Student: The target is a nucleotide-binding protein from Paracidobacterium acidisoli: MSTETEKGLVIDANILIRAVFGRRVRRILETSDKAVFCCPEFCIEEARKRIPVIAERQSRDRHLSLLALDKVSLLITPVQEDFYQSLYADANARIASRDPDDWPIVATALFLNLAIWTEDLDFFGCGLPTWTTDRVEIYLRD

The starting binder is a nanobody: QVQLQESGGGLVQAGGSLRLSCAASGNRRARIFVGWYRQAPGKEREFVAAISREGKETYADSVKGRFTISRDNAKNTVYLQMNSLKPEDTAVYYCASNSANYWGQGTQVTVSS

Here is the predicted structure of the unmutated complex.
């Protein structure tokens, strides 16, 4: 066992949203007390914009869903763009042919030297370890 | 809970050098990355440089080539080596962790012409 907290994951906005509306992702975040979870700060803003629309489609209370996002966000360390923006060229080279809007997630993972937790197949092959939700507990096991 | 203490500030002539130190203690989850910000009178705080736990360095354009951030894990200390200082670098320098959720008290750097 490592004597330090060395495991961590960078998540995207979709993982945040899944944590608000579902129990599996939320449970993983709440029970993985030896791991760190990070995201580019704008991913929290993106989730905040999308959640009211998703809640309405699912006949859920918009206000309660945004409160759930606030609670989930306490488990996540946001990373301001200032910290990773200088890694744009490297991050863009890794992901732009698939989805150029994903470079901040790659740049954050490069800055922190962390794996990515996502359901988006565009990240596979970017040169960083990438985990889906059905497999992420294998990575988190210590 | 994390505690951050800055030191090494002072008065220096333009073209000179200073090394700032940030001693950190407390929860390792609150120290995933450490950065330096600065605030001149009448201005907003601005990002200077950051270093991750694994040693990846990032810099603001205004200090690239002049400032170097580093860390000594044995001492839990992050350093900011500032060379070729200019009067425009005059500010209170703050050490911060995890996107400025935790701040030190600040250390004054004054660069005279």
């Amino acid at each position: 066992m490592s004597t330090e907290t060395e495991k961590g994951l960078v998540i995207d906005a979709n993982i945040l949203i899944r944590a608000v509306f579902g129990r599996r992702v939320r449970r993983i975040l709440e029970t993985s007390d030896k791991a760190v979870f990070c995201c580019p700060e704008f991913c929290i803003e993106e989730a905040r914009k999308r959640i009211p629309v998703i809640a309405e489609r699912q006949s859920r209370d918009r206000h309660l869903s945004l409160l759930a996002l606030d609670k989930v966000s306490l488990l996540i360390t946001p990373v301001q763009e200032d910290f990773y923006q200088s890694l744009y060229a490297d991050a863009n080279a890794r992901i732009a042919s698939r989805d150029p809007d994903d470079w901040p997630i790659v740049a954050t993972a490069l800055f922190l030297n962390l794996a990515i937790w996502t359901e988006d197949l565009d990240f596979f092959g970017c040169g960083l370890p990438t985990w889906t939700t059905d497999r992420v507990e294998i990575y988190l096991r210590d | 809970q994390v505690q951050l203490q800055e030191s090494g500030g002072g008065l220096v002539q333009a073209g000179g050098s200073l090394r700032l130190s940030c001693a950190a203690s407390g929860n390792r989850r609150a120290r995933i990355f450490v950065g330096w910000y600065r605030q001149a009178p009448g201005k907003e705080r601005e990002f200077v440089a950051a270093i991750s736990r694994e040693g990846k360095e990032t810099y603001a354009d205004s200090v690239k080539g002049r400032f170097t951030i580093s860390r000594d894990n044995a001492k839990n200390t992050v350093y900011l080596q500032m060379n070729s200082l200019k009067p425009e670098d005059t500010a209170v320098y703050y050490c911060a962790s995890n996107s400025a959720n935790y701040w030190g008290q600040g250390t004054q750097v004054t660069v005279s012409s």

Where do they meet?

Tutor: The site centres on the target's helical residues F83, F111 and L112, beside a strand running from T77 to V79, with polar E6, Q80 and D82 around them. The nanobody uses all three CDR loops, plus framework residues Y37 and F47. Numbering is sequential along each chain and follows no antibody scheme. Every structure and binding effect here is computed, not measured.

Student: What do R28H and F33R do together in CDR1?

Tutor: Predicted binding is far weaker. Binder R28 only grazes target E4, whereas F33 lies against target T77, V79, F83, F111 and L112. The variant cannot be placed reliably. A charge in that hydrophobic patch is the likely cause, though the pair cannot separate the substitutions. The start remains the working design.

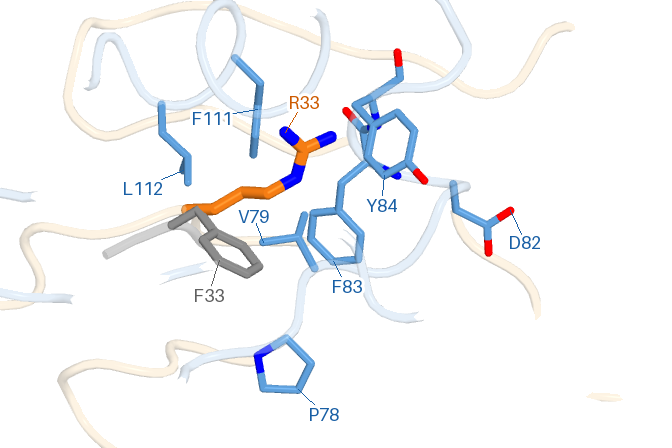
F33R is overlaid on the earlier pose near target V79, F83, F111 and L112, with the old side chain gray, the new one orange and target residues blue. These views use one predicted model apiece and draw its polar contacts as dashes; the text counts only contacts that most of the models share.

Student: And E54Y in CDR2 with N98A in CDR3?

Tutor: The modelled interface improves. Binder E54 touches target N113, while tyrosine also reaches E4 and L112. Binder N98 rests against target T77, while alanine only skims T77 and P78. Binder R28 gains a salt bridge to target E6, although R29 loses a hydrogen bond to target D33. The ring's wider coverage may help, but neither substitution can take sole credit. Both enter the working design.

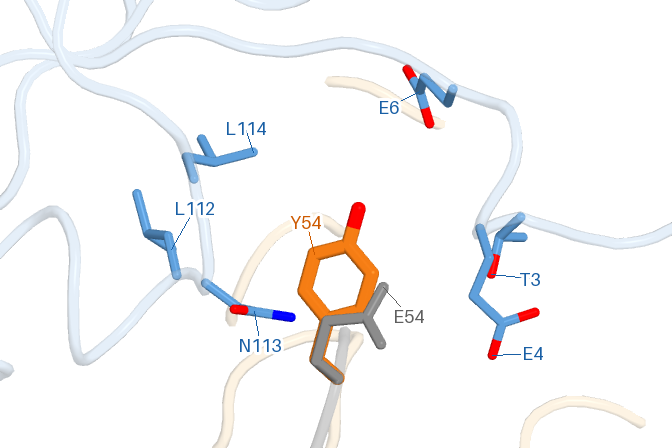
E54Y is shown with target E4, E6, L112 and N113.

Student: What about A50V in CDR2?

Tutor: Predicted affinity falls sharply. Valine meets the same target rings as alanine, F83 and F111, but binder T58 loses contact with target L87 and F111, and binder Y37 no longer sits against target D82. The branched side chain probably crowds a snug spot and displaces its neighbours. Alanine stays.

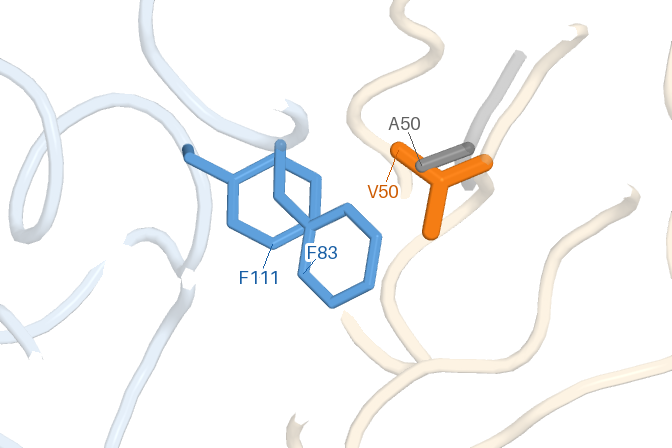
A50V is shown beside target F83 and F111.

Student: How does T58P, also in CDR2, fare?

Tutor: Predicted binding is reduced. Threonine hydrogen-bonds to the backbone of target F83 and nestles against F83, L87 and F111. Proline has no hydroxyl and keeps only the F111 contact, which plausibly explains the drop. Binder Y37 also loses its hydrogen bond to target Q80. Threonine is retained.

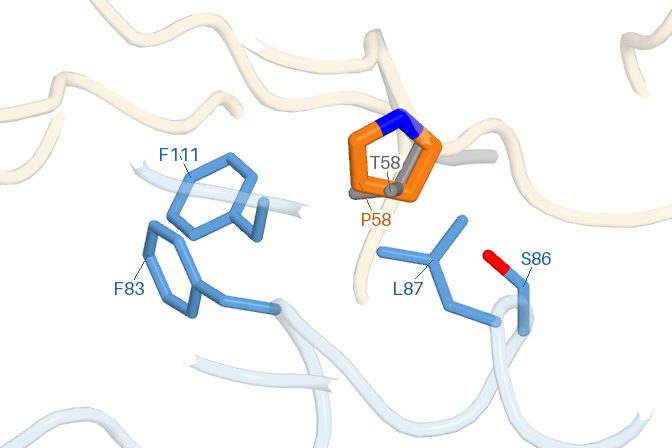
T58P appears with target F83, S86, L87 and F111.

Student: What happens with F33R alone?

Tutor: The predicted effect is strongly negative. Phenylalanine's contacts around target V79, F83 and F111 give way to a complex with no dependable arrangement. Arginine therefore does the damage without R28H, probably because burying its charge among nonpolar groups is costly. It is discarded.

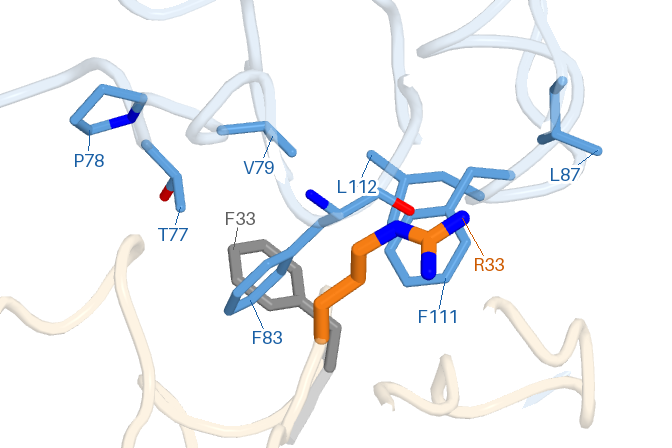
F33R is overlaid on the earlier pose among target T77, V79, F83, F111 and L112.

Student: And the CDR2 pair I51L and R53H?

Tutor: The modelled interface deteriorates severely. Either residue at binder position 51 merely brushes target F111. Binder R53, however, forms a salt bridge with target E6 and hydrogen-bonds to its backbone, while the shorter, mostly neutral histidine just grazes target E4. Losing that pairing is the likelier cause, although I51L may contribute. Neither is kept.

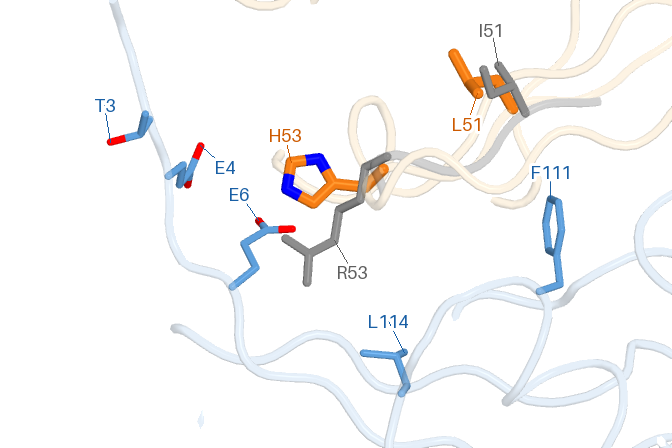
R53H and I51L are shown with target E4, E6 and F111.

Student: What does Y54W do?

Tutor: Predicted binding is essentially unchanged. Tyrosine touches target E4, L112 and N113, and tryptophan touches L112 and L114. The larger ring seems to trade one set of contacts for another, so tyrosine stays.

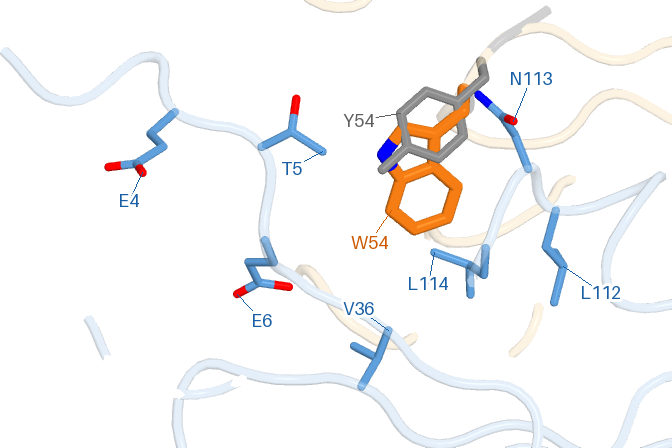
Y54W is shown near target E4, L112, N113 and L114.

Student: What does F33A do?

Tutor: Predicted affinity rises. Alanine keeps contact with target F83 and F111 while giving up T77, V79 and L112. Other binder residues step in: I32 now reaches target C38 and L112, and A98 reaches target V79, though Y37 loses its hydrogen bond to target Q80. Removing the ring may let the loops settle closer while keeping this spot nonpolar. F33A joins the working design.

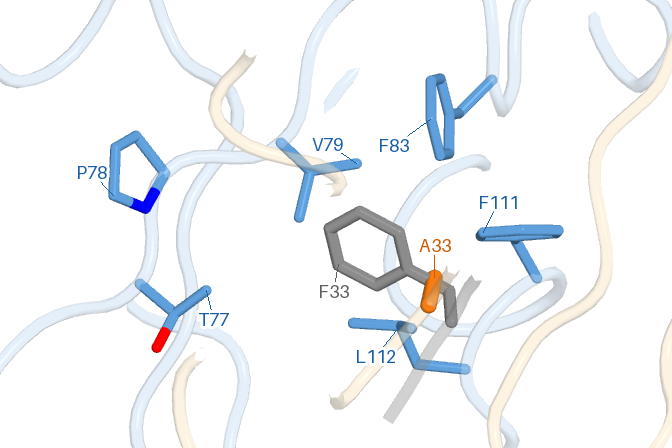
F33A appears with target T77, V79, F83, F111 and L112.

Student: How about A30R in CDR1?

Tutor: The predicted effect is neutral. Alanine has no consistent target contact, and arginine adds a hydrogen bond to the backbone of target L74. That bond may only repay the cost of ordering a flexible side chain and displacing water. The working design keeps alanine.

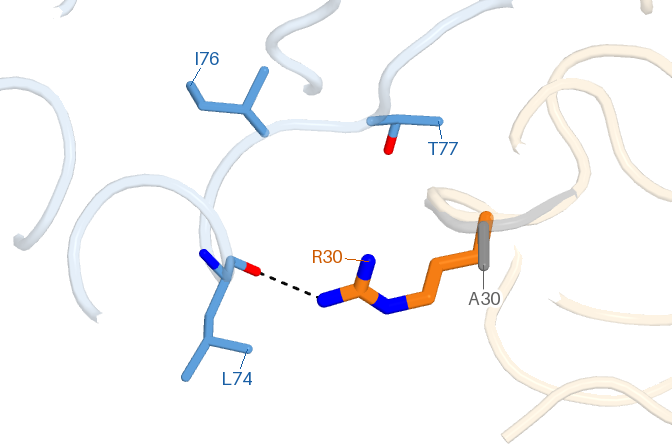
A30R is shown beside target L74, I76 and T77.

Student: And Y59W in CDR2 with S97T in CDR3?

Tutor: Predicted affinity holds about level. Before and after, binder position 59 scarcely meets target S86, and position 97 scarcely meets target F83. Both side chains appear marginal to the interface, and neither substitution is adopted.

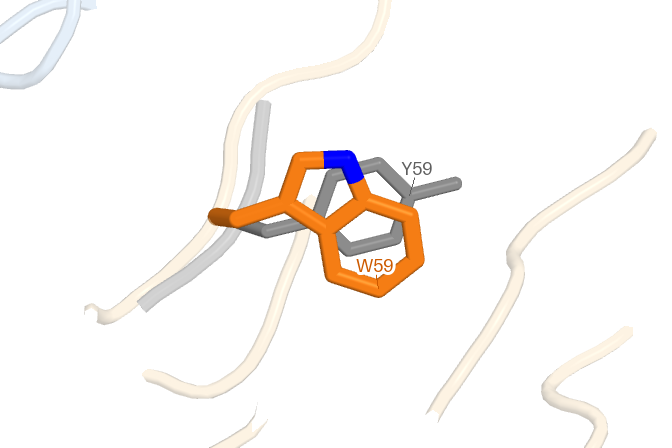
Y59W is shown with no target residue near enough to draw.

Student: What comes of A98V?

Tutor: The modelled interface is about as good as before. Both residues contact target V79 and F83 and make a backbone-to-backbone hydrogen bond with target Q80. There seems to be room for valine here, unlike at binder position 50, but no reward for it. Alanine remains.

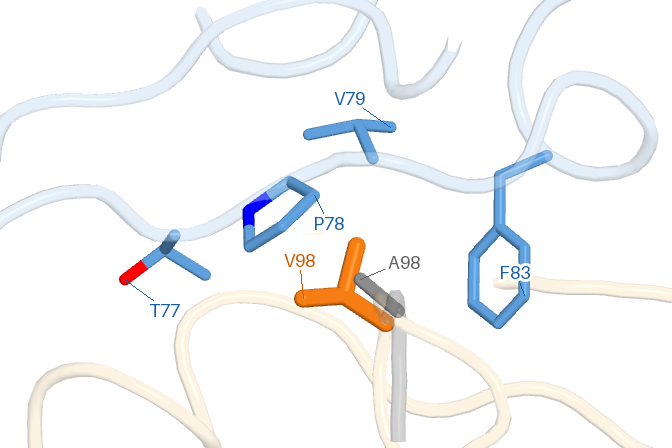
A98V is shown with target T77, P78, V79 and F83.

Student: And its neighbour, S97G?

Tutor: Predicted binding hardly moves. Serine only skims target F83, whereas glycine's backbone hydrogen-bonds to target Q80. Binder Y37 also gains a bond to Q80, but binder S99 loses one. The target's glutamine appears to swap partners without net benefit, so serine stays.

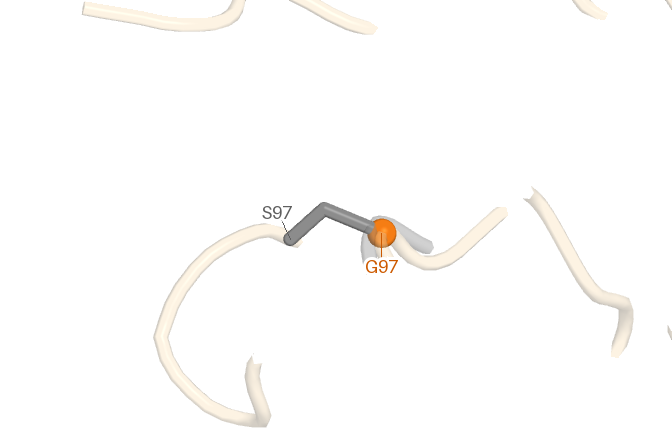
S97G is shown without target residues, as none lies close enough.

Student: What about A33R with V34T in CDR1?

Tutor: Predicted binding is greatly reduced. Binder A33 sits against target F83 and F111, with V34 just brushing F83, and the variant has no trustworthy placement. V34T is never seen alone, but the result matches the other variants with arginine at 33. Both substitutions are dropped.

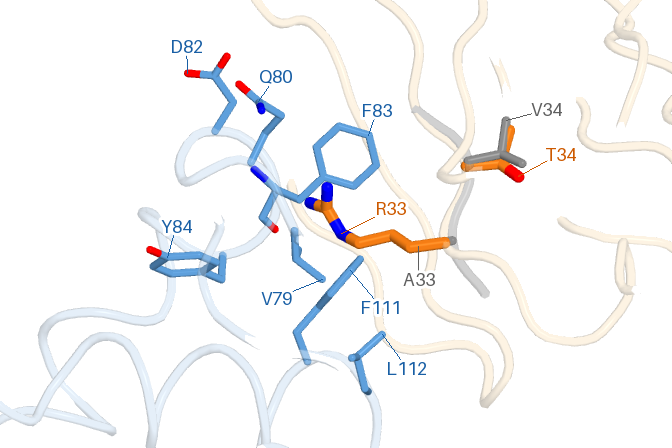
A33R and V34T are overlaid on the earlier pose near target V79, F83, F111 and L112.

Student: How do Y54F and S99G fare?

Tutor: Predicted affinity is about the same. In the working design, Y54 touches target T5, L112, N113 and L114 and hydrogen-bonds to the E6 backbone, while phenylalanine retains only N113. Glycine preserves serine's backbone bonds to target P78 and Q80, but no longer rests against P78. Binder A98 also loses its contacts, while S97 gains a backbone bond to target Q80. The contacts do not explain why these losses cost so little. The pair is not carried forward.

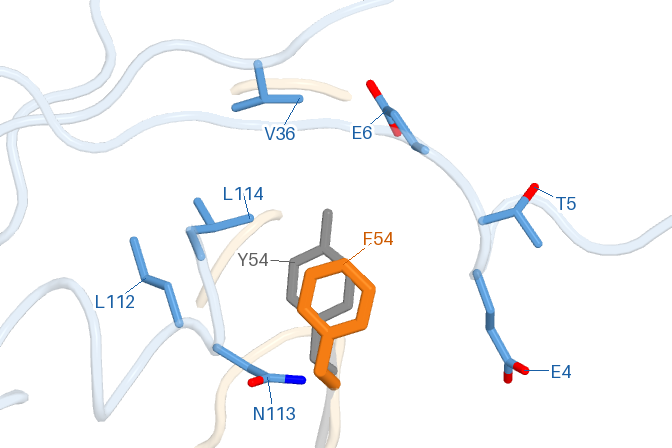
Y54F appears with target T5, E6, L112, N113 and L114.

Student: And V34M in CDR1 with K56R in CDR2?

Tutor: Predicted binding is effectively unchanged. Methionine, like valine, only grazes target F83. Arginine lies along target L87 and F111 as lysine does, suggesting that either hydrocarbon stem serves. The working design stays as it is.

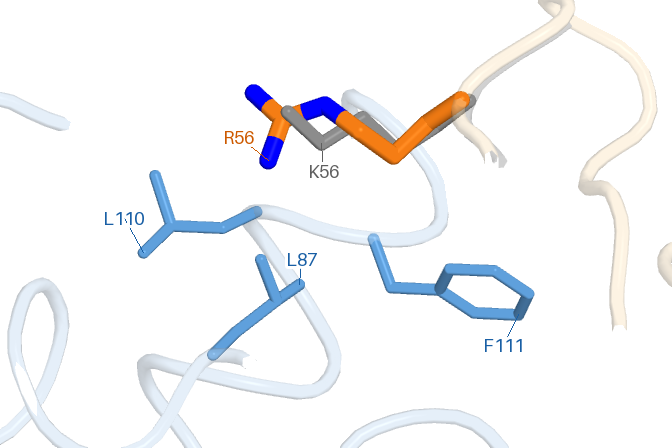
K56R is shown beside target L87, L110 and F111.

Student: Which design comes out best overall?

Tutor: The one carrying F33A, E54Y and N98A. Its predicted binding is far stronger than the start's, and its interface is modelled with confidence. Its sequence is: QVQLQESGGGLVQAGGSLRLSCAASGNRRARIAVGWYRQAPGKEREFVAAISRYGKETYADSVKGRFTISRDNAKNTVYLQMNSLKPEDTAVYYCASASANYWGQGTQVTVSS

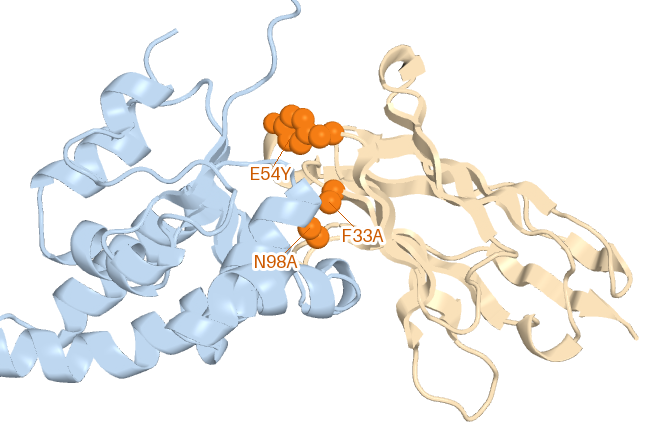
The whole final complex has the target in pale blue and the binder in pale orange, with the F33A, E54Y and N98A side chains as orange spheres.

Student: So what does this target want from a binder?

Tutor: The predictions favor a close, uncrowded fit over target F83 and F111. On the binder, that means small nonpolar side chains at 33 and 50, surrounded by aromatic Y37 and F47, a long side chain at 56, and S52 and T58 hydrogen-bonding to the target's backbone.

At the edges, they favor binder R53 paired with target E6, and CDR3 backbone bonds to target P78 and Q80. An aromatic residue at binder position 54 and a small nonpolar one at 98 are favored together, with some freedom in the choice of each. Substitutions at binder positions 30, 59 and 97 offer little.

The things to avoid in the binder are arginine at 33, extra bulk at 50, proline at 58 and, probably, losing the arginine at 53.